An aspartate in a loop of the target lay against the nanobody's CDR3, where it took hydrogen bonds from backbone and side chain alike. The target was the AbiEii nucleotidyl transferase toxin of a type IV toxin-antitoxin system, from an unclassified Curtobacterium. All structures and binding effects described here were predicted by computation, and none was measured.

Target sequence: MQRRVASIALAATDDSGFALAGSGAIREHGFTARPTADVDLFTDRRDAGGFERALGDVIAQLASEGFVVAVARRFELFARLRVTLDGEVVEVDLGVDWRARQPVVLALGPVLDEYDAVSNKVAALFSRAEARDYLDVDAIRRSGRFSDAELLDGAAEHDDGFDRQLFAEALRQVRRIGSRRVREYGVTPAELAGVERRLTDWADEIEAAIGAEH

Starting nanobody: QVQLVESGGGSVQAGGSLRLSCAASGKISDSYVFGWFRQAPGKEREGVAALRLPFGFTYYADSVKGRFTVSLDNAKNTVYLQMNSLKPEDTALYYCAAAEAYHFRWSAAYGYHYWGQGTQVTVSA

Predicted starting complex, target first:
């Protein structure tokens, strides 16, 4: 359901610069396989009139496909929709965000370039530190598709409050995630312990690098 | 779902201090960002300071570093901006704002979802 909703919403906004972002973008690039019930569509255009038209088109197109659509939140350049069909619920966010690169066209339509999607996920760990952010950043690192330097530089470009020392502190907070908090993602206690070791080791490496520069 | 109300604005002479308060009502998650913005006549709204949960990270514009301090009183659901060593160029309408933490350019107004109505700060030479 999530991928179908994403595909419809992307088609409805194809002339407004929206691209799939967030956990959906990370999955569509093949970094993760975990399910998500979220659809995040972001544009870099700060046009309130264009945003309102795009939002109306998404609602109309989803309704025409038989979904029940409720507007849960609405701000000038942000909307959250609850999209329901047959008792399943998908949360759709439409918003504005900065991006460094043009979206790429994948199976669902426009998706953030992997650099922007990955950099946003590293920044999300830094800023909100949810259990899934630690899992996703660990998976991205283990993919070998980005170096640690690229991950840090990308996060800094995407979050103007990013700081390597503070990020290392945020990485160490992985130790506070209980195995129950990740069970819904199919993560065992042993797997979580591995994530904890790898991210704690990374925090140590970051702090050592900072010390060597001074 | 969140309402923000600023208070504590007023007139002071250069070198003086003011403390702005931002009382938040409604449900606040553990991952919110609270920001202070200001807008002087004829200028664009600019980010002044922010406090990011859950870790309590704080951020400041270069123009206010060392003079301004942002803080949170969890018991009162209130964010403060302590403004010391005020200058005439600090004269502006000051706004409190909040966003969920997944969106972060702390100084970018378009990322904040909830806004107060503003409180005036006037600093005379």
């Amino acid at each position: 359901m999530q991928r179908r909703v994403a595909s419809i919403a992307l088609a409805a906004t194809d002339d407004s610069g929206f691209a799939l972002a967030g956990s959906g973008a990370i999955r569509e690039h093949g970094f993760t396989a975990r399910p998500t019930a979220d659809v995040d569509l972001f544009t870099d255009r700060r046009d309130a009139g264009g945003f309102e038209r795009a939002l109306g088109d998404v609602i109309a197109q989803l309704a025409s496909e038989g979904f029940v659509v409720a507007v849960a939140r609405r701000f000038e350049l942000f909307a959250r929709l609850r999209v329901t069909l047959d008792g399943e619920v998908v949360e759709v966010d439409l918003g504005v965000d900065w991006r460094a690169r043009q979206p790429v066209v994948l199976a669902l339509g426009p998706v953030l370039d992997e650099y922007d999607a990955v950099s946003n996920k590293v920044a999300a760990l830094f800023s909100r530190a949810e259990a899934r952010d630690y899992l996703d950043v660990d998976a991205i690192r283990r993919s070998g598709r980005f170096s640690d330097a690229e991950l840090l530089d990308g996060a800094a470009e995407h979050d103007d409050g990013f700081d390597r020392q503070l990020f290392a502190e945020a990485l160490r907070q992985v130790r506070r995630i209980g195995s129950r908090r990740v069970r819904e993602y199919g993560v065992t206690p042993a797997e979580l312990a591995g994530v904890e070791r790898r991210l704690t080791d990374w925090a140590d490496e970051i702090e050592a690098a900072i010390g060597a520069e001074h | 779902q969140v309402q923000l109300v600023e208070s504590g604005g007023g007139s002071v002479q250069a070198g003086g201090s003011l403390r702005l308060s931002c009382a938040a009502s409604g449900k606040i998650s553990d991952s919110y960002v609270f920001g202070w913005f200001r807008q002087a006549p004829g200028k664009e709204r600019e980010g002044v300071a922010a406090l990011r949960l859950p870790f309590g990270f704080t951020y400041y514009a270069d123009s206010v570093k060392g003079r301004f301090t942002v803080s949170l009183d969890n018991a009162k659901n209130t964010v403060y901006l302590q403004m010391n060593s005020l200058k005439p160029e600090d004269t502006a309408l000051y706004y409190c704002a909040a966003a969920e933490a997944y969106h972060f350019r702390w100084s970018a107004a378009y990322g904040y979802h909830y806004w107060g109505q503003g409180t005036q700060v006037t600093v005379s030479a």

Numbering runs sequentially along each chain, without an antibody scheme. That aspartate, D160, met the binder's R105, W106 and S107. In CDR2, R52 formed a salt bridge with target D159, while F55 and F57 covered a largely nonpolar patch including target F126, L166 and A170. Each candidate was built on the baseline, the best design up to that point, and compared with it.

The first candidate, G111K in CDR3, gave a predicted gain. Glycine had made no lasting contact, whereas lysine formed a salt bridge with target D97. Bringing a positive charge to this carboxylate probably explained the gain, and K111 entered the baseline.

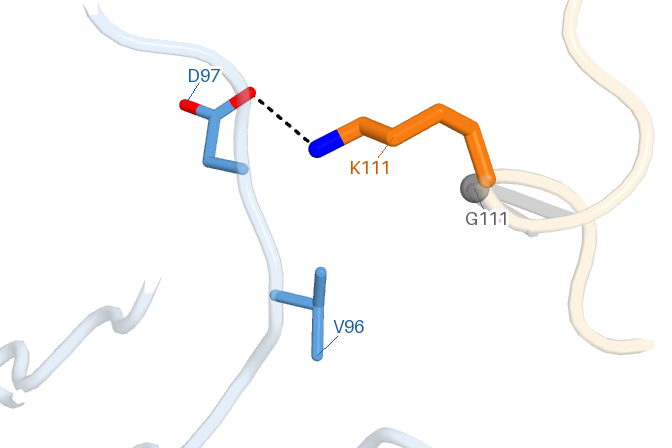
G111K beside target V96 and D97, with the old side chain in gray, the new one in orange and target residues in blue. Here and below, any dashes link polar atoms that lie close in one sampled model; a bond that most other predictions lack is treated as absent in the text.

With P54I in CDR2 and R105S in CDR3, predicted affinity increased. Isoleucine, like proline, only grazed the target around S127 and R128. Arginine had rested on target W98 and D160 and bonded to the E157 backbone; the short serine instead hydrogen-bonded to D160. Binder F104 lost a backbone bond to target D159. Neither substitution could be credited alone, and both were kept.

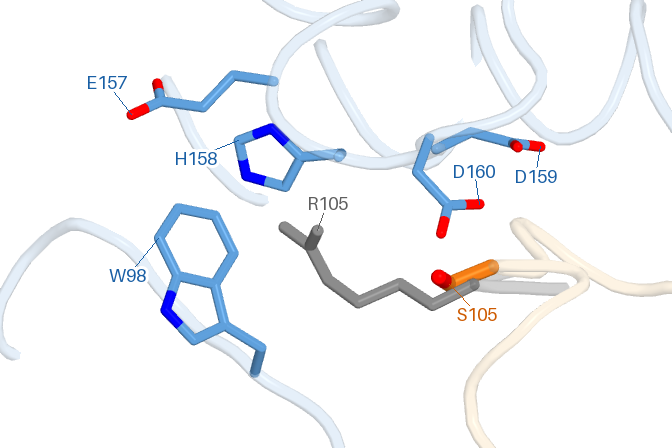
R105S with target W98 and residues E157 to D160.

Pairing H103G with K111G in CDR3 produced a predicted loss. The glycines removed the histidine's hydrogen bond and the lysine's salt bridge to target D97, along with packing on target N120. Binder Y110 picked up a hydrogen bond to D97, apparently too little to compensate. The baseline stood.

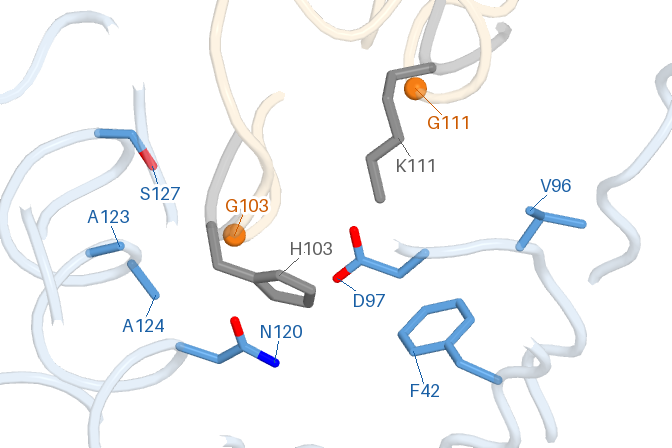
H103G and K111G near target D97, N120, A124 and S127.

The candidate carrying Y32E in CDR1 and K111R was expected to be a weaker binder and was dropped. Arginine preserved the salt bridge to target D97, and position 32 had no persistent contact before or after. The contacts did not explain this loss.

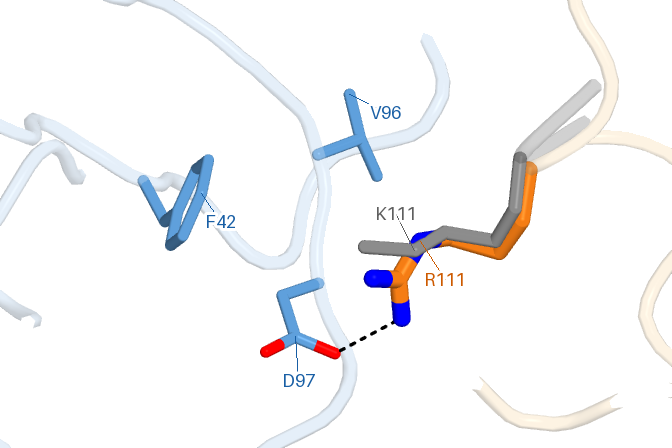
K111R with target F42, V96 and D97.

Predicted affinity decreased with the neighboring CDR3 substitutions H103D and F104H, so neither was retained. Position 103 lost its hold on target D97 and N120, although the new H104 took over similar contacts, and binder H113 left target F78. A carboxylate may have been unwelcome so near the acidic D97, but the pair did not isolate that effect.

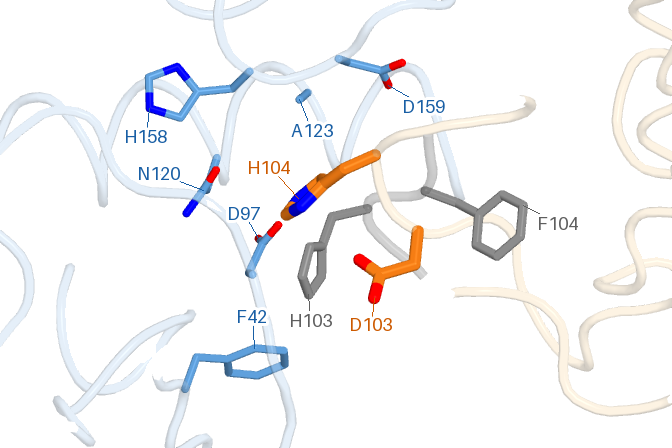
H103D and F104H near target D97, N120 and D159, with the old binder laid onto the new pose.

Y102W, also in CDR3, left predicted affinity essentially unchanged. The larger ring kept tyrosine's packing against target R128 and extended to target D40 and F42, while binder W106 added a hydrogen bond to target D160. Covering more surface brought no clear benefit, and tyrosine stayed.

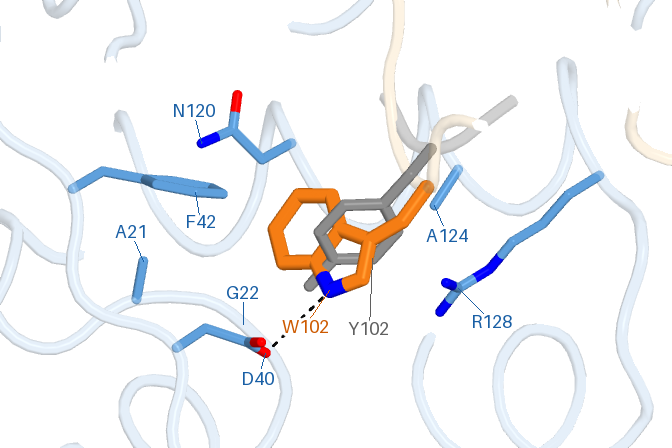
Y102W among target D40, F42 and R128.

Y102E with S105N brought neither a predicted gain nor a loss, and the baseline held. Glutamate formed a salt bridge with target R128 and a backbone hydrogen bond to target S127, but it also approached target D40 and D93, so attraction and repulsion may have canceled. Asparagine leaned against target D160 where serine had hydrogen-bonded.

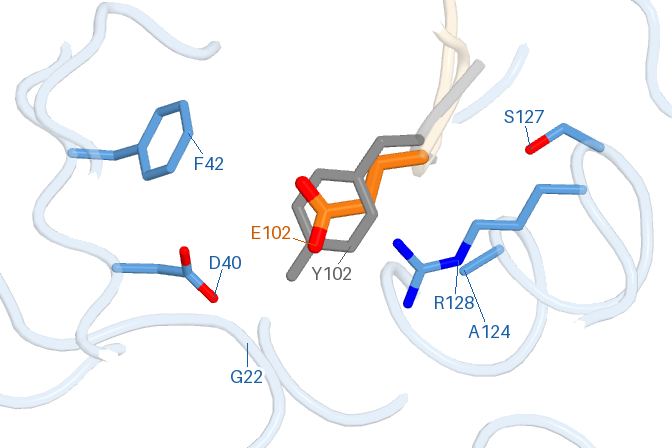
Y102E with target D40, S127 and R128.

R52P in CDR2, combined with A101G in CDR3, caused a large predicted loss and was discarded. Proline gave up arginine's salt bridge to target D159 and its packing on target F126 and S127. Position 101 made only glancing contact in either form. Hydrogen bonds from binder H103 to target D97 and from the binder's W106 backbone to target D160 also vanished, suggesting a disturbance that spread through CDR3.

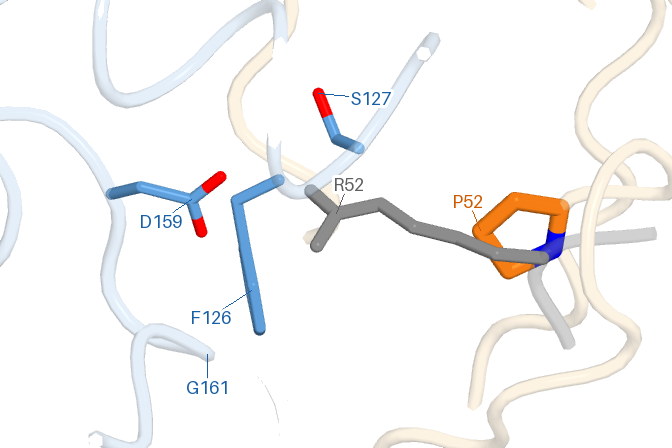
R52P facing target F126, S127 and D159.

Y32K together with F57L in CDR2 lowered predicted affinity, leaving the baseline in place. Lysine reached target R128, but leucine held only target L166, where phenylalanine had spanned L166 and F126. Packing was also lost between binder F55 and target A129, binder Y59 and target F126, and binder W106 and target D160. An aromatic ring plausibly filled this patch better, though the lysine could have contributed to the loss.

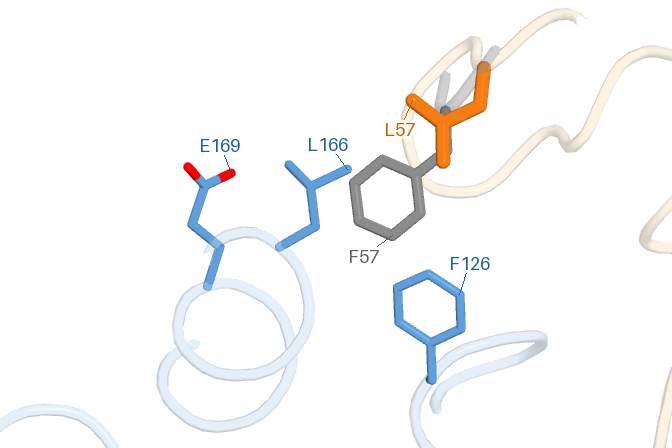
F57L beside target F126, L166 and E169.

For F57Y plus Y114H in CDR3, predicted binding stayed about level, and neither was adopted. Tyrosine still spanned target F126 and L166, and histidine still lay against target F75, so each site appeared to accept another ring. The same Y59 and W106 packing disappeared as in the previous candidate, making it an unlikely sole cause of that earlier loss.

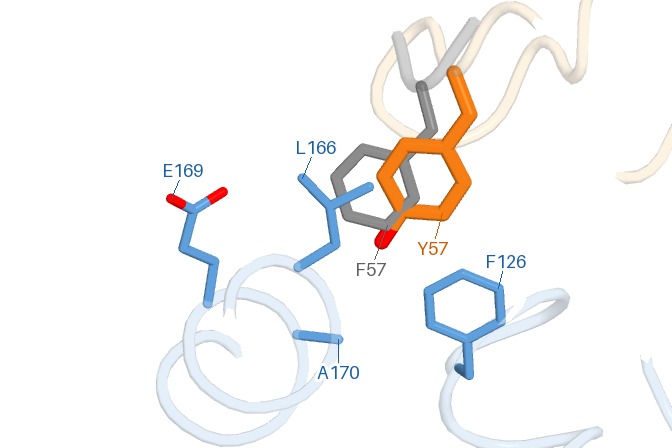
F57Y with target F126, L166, E169 and A170.

Y102Q and F104G together yielded a large predicted gain and became part of the baseline. Position 102 traded packing on target R128 for a backbone hydrogen bond to target S127. At 104, a bulky ring that had hardly reached the target gave way to glycine. Around target D160, binder W106 gained a hydrogen bond, while S105 lost one and gained packing. Glycine's backbone freedom may have let the loop settle more favorably, although this candidate could not separate the two substitutions.

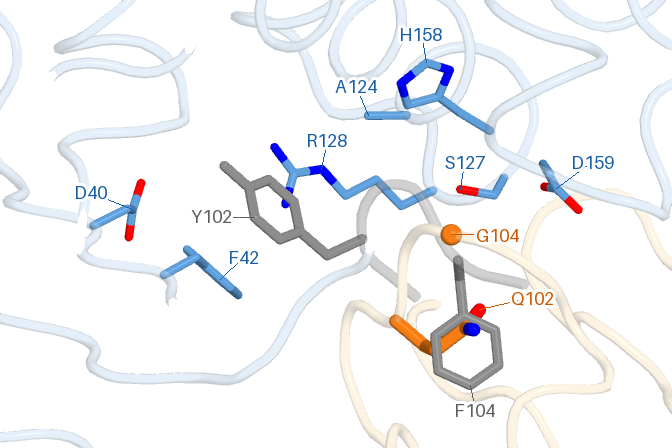
Y102Q and F104G near target S127, R128, H158 and D159.

Predicted affinity fell sharply with F57P and W106F, and both were rejected. Proline lost target F126 and scarcely reached L166. Phenylalanine at 106, which lacks tryptophan's ring NH donor, rested on target S127 and gave up both hydrogen bonding and packing with target D160. Binder S105 let go of that aspartate too. With both the nonpolar patch and the acidic loop affected, either substitution could have dominated.

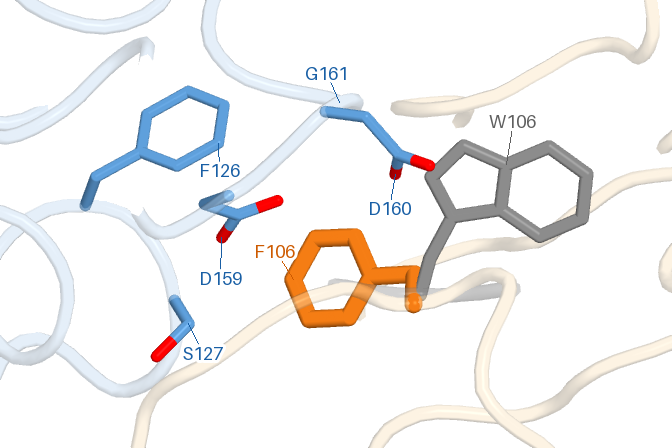
W106F with target S127, D159, D160 and G161.

Combining R52F with Y114F made for a weaker predicted binder, which was set aside. Phenylalanine at 52 maintained packing on target S127 but could not pair with target D159, and binder S105 and W106 lost hydrogen bonds to target D160. Since position 114 still met target F75, the missing arginine charge seemed the likelier cause.

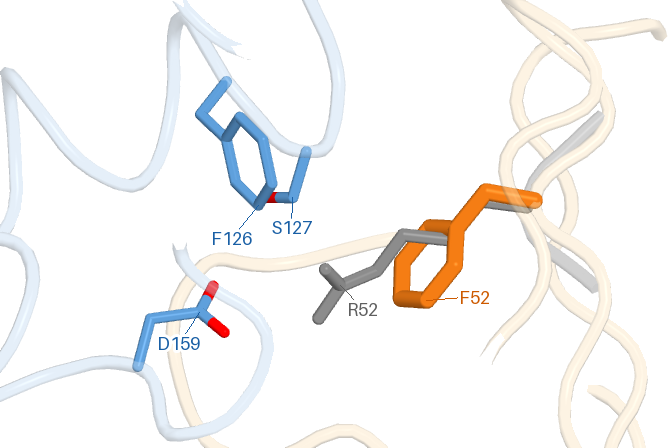
R52F next to target F126, S127 and D159.

On its own, G104M led to a predicted loss, so glycine remained. Methionine, like glycine, only brushed target H158 and D159. Binder A101 and H103 gained some packing, but W106 lost a hydrogen bond to target D160. This supported the inference that position 104 acted through loop shape, with glycine suiting it better than a bulky residue.

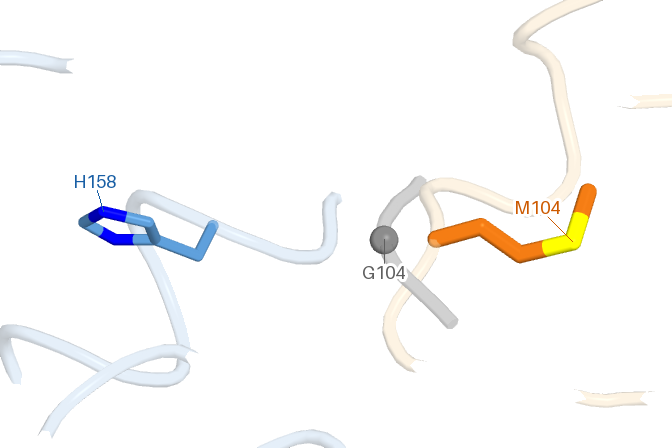
G104M beside target H158.

The CDR3 pair H103Y and H113N was expected to bind about as well as the baseline and was not taken forward. Tyrosine lay against target A124, replacing histidine's packing on target F42 and hydrogen bond to target D97. Asparagine kept target F75 but lost F78. Those lost contacts appeared dispensable, at least in this combination.

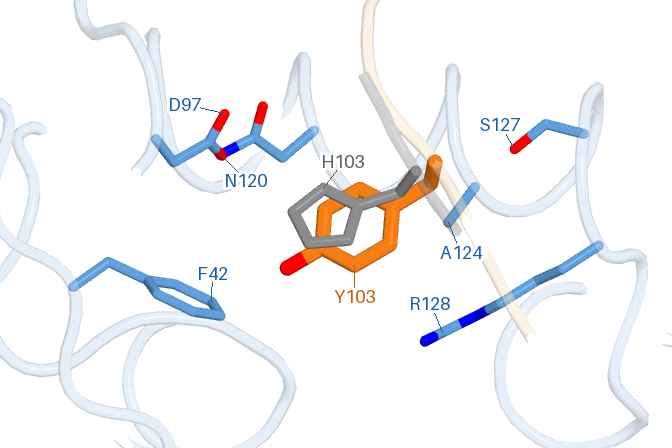
H103Y among target F42, D97 and A124.

The best design overall carried P54I, Y102Q, F104G, R105S and G111K. It showed a large predicted gain over the start, and its interface was modelled with confidence.

Final nanobody: QVQLVESGGGSVQAGGSLRLSCAASGKISDSYVFGWFRQAPGKEREGVAALRLIFGFTYYADSVKGRFTVSLDNAKNTVYLQMNSLKPEDTALYYCAAAEAQHGSWSAAYKYHYWGQGTQVTVSA

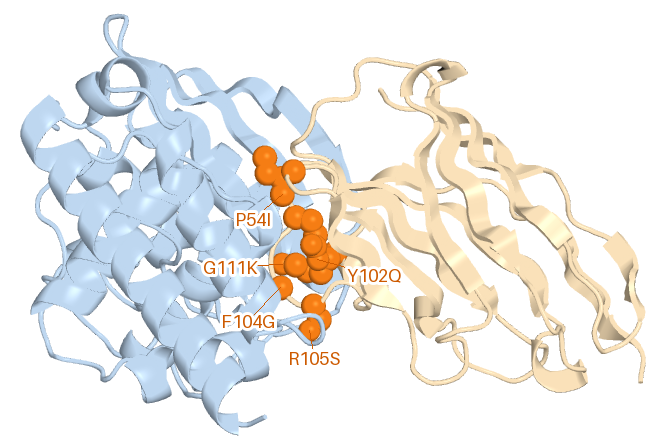
The whole final complex, with the target in pale blue, the binder in pale orange and the side chains that differ from the start as orange spheres.

The predictions favored a binder that answered this target's loop aspartates with positive charges and hydrogen-bond donors: R52 for target D159, K111 for target D97, and S105, W106 and S107 around target D160. They also favored glycine at binder position 104, alongside Q102 with its backbone bond to target S127. Aromatic side chains covered the less polar surfaces, with phenylalanine or tyrosine at 57 spanning target F126 and L166, and a ring at 114 meeting target F75. Binder F55, Y59 and Y110 added packing, though they, like S107, were never varied.

The changes to avoid, mostly inferred from paired substitutions, were removing the charge at binder position 52 or 111, placing proline at 52 or 57, losing the ring at 57 or the tryptophan at 106, putting glycine or aspartate at 103, and adding bulk at 104.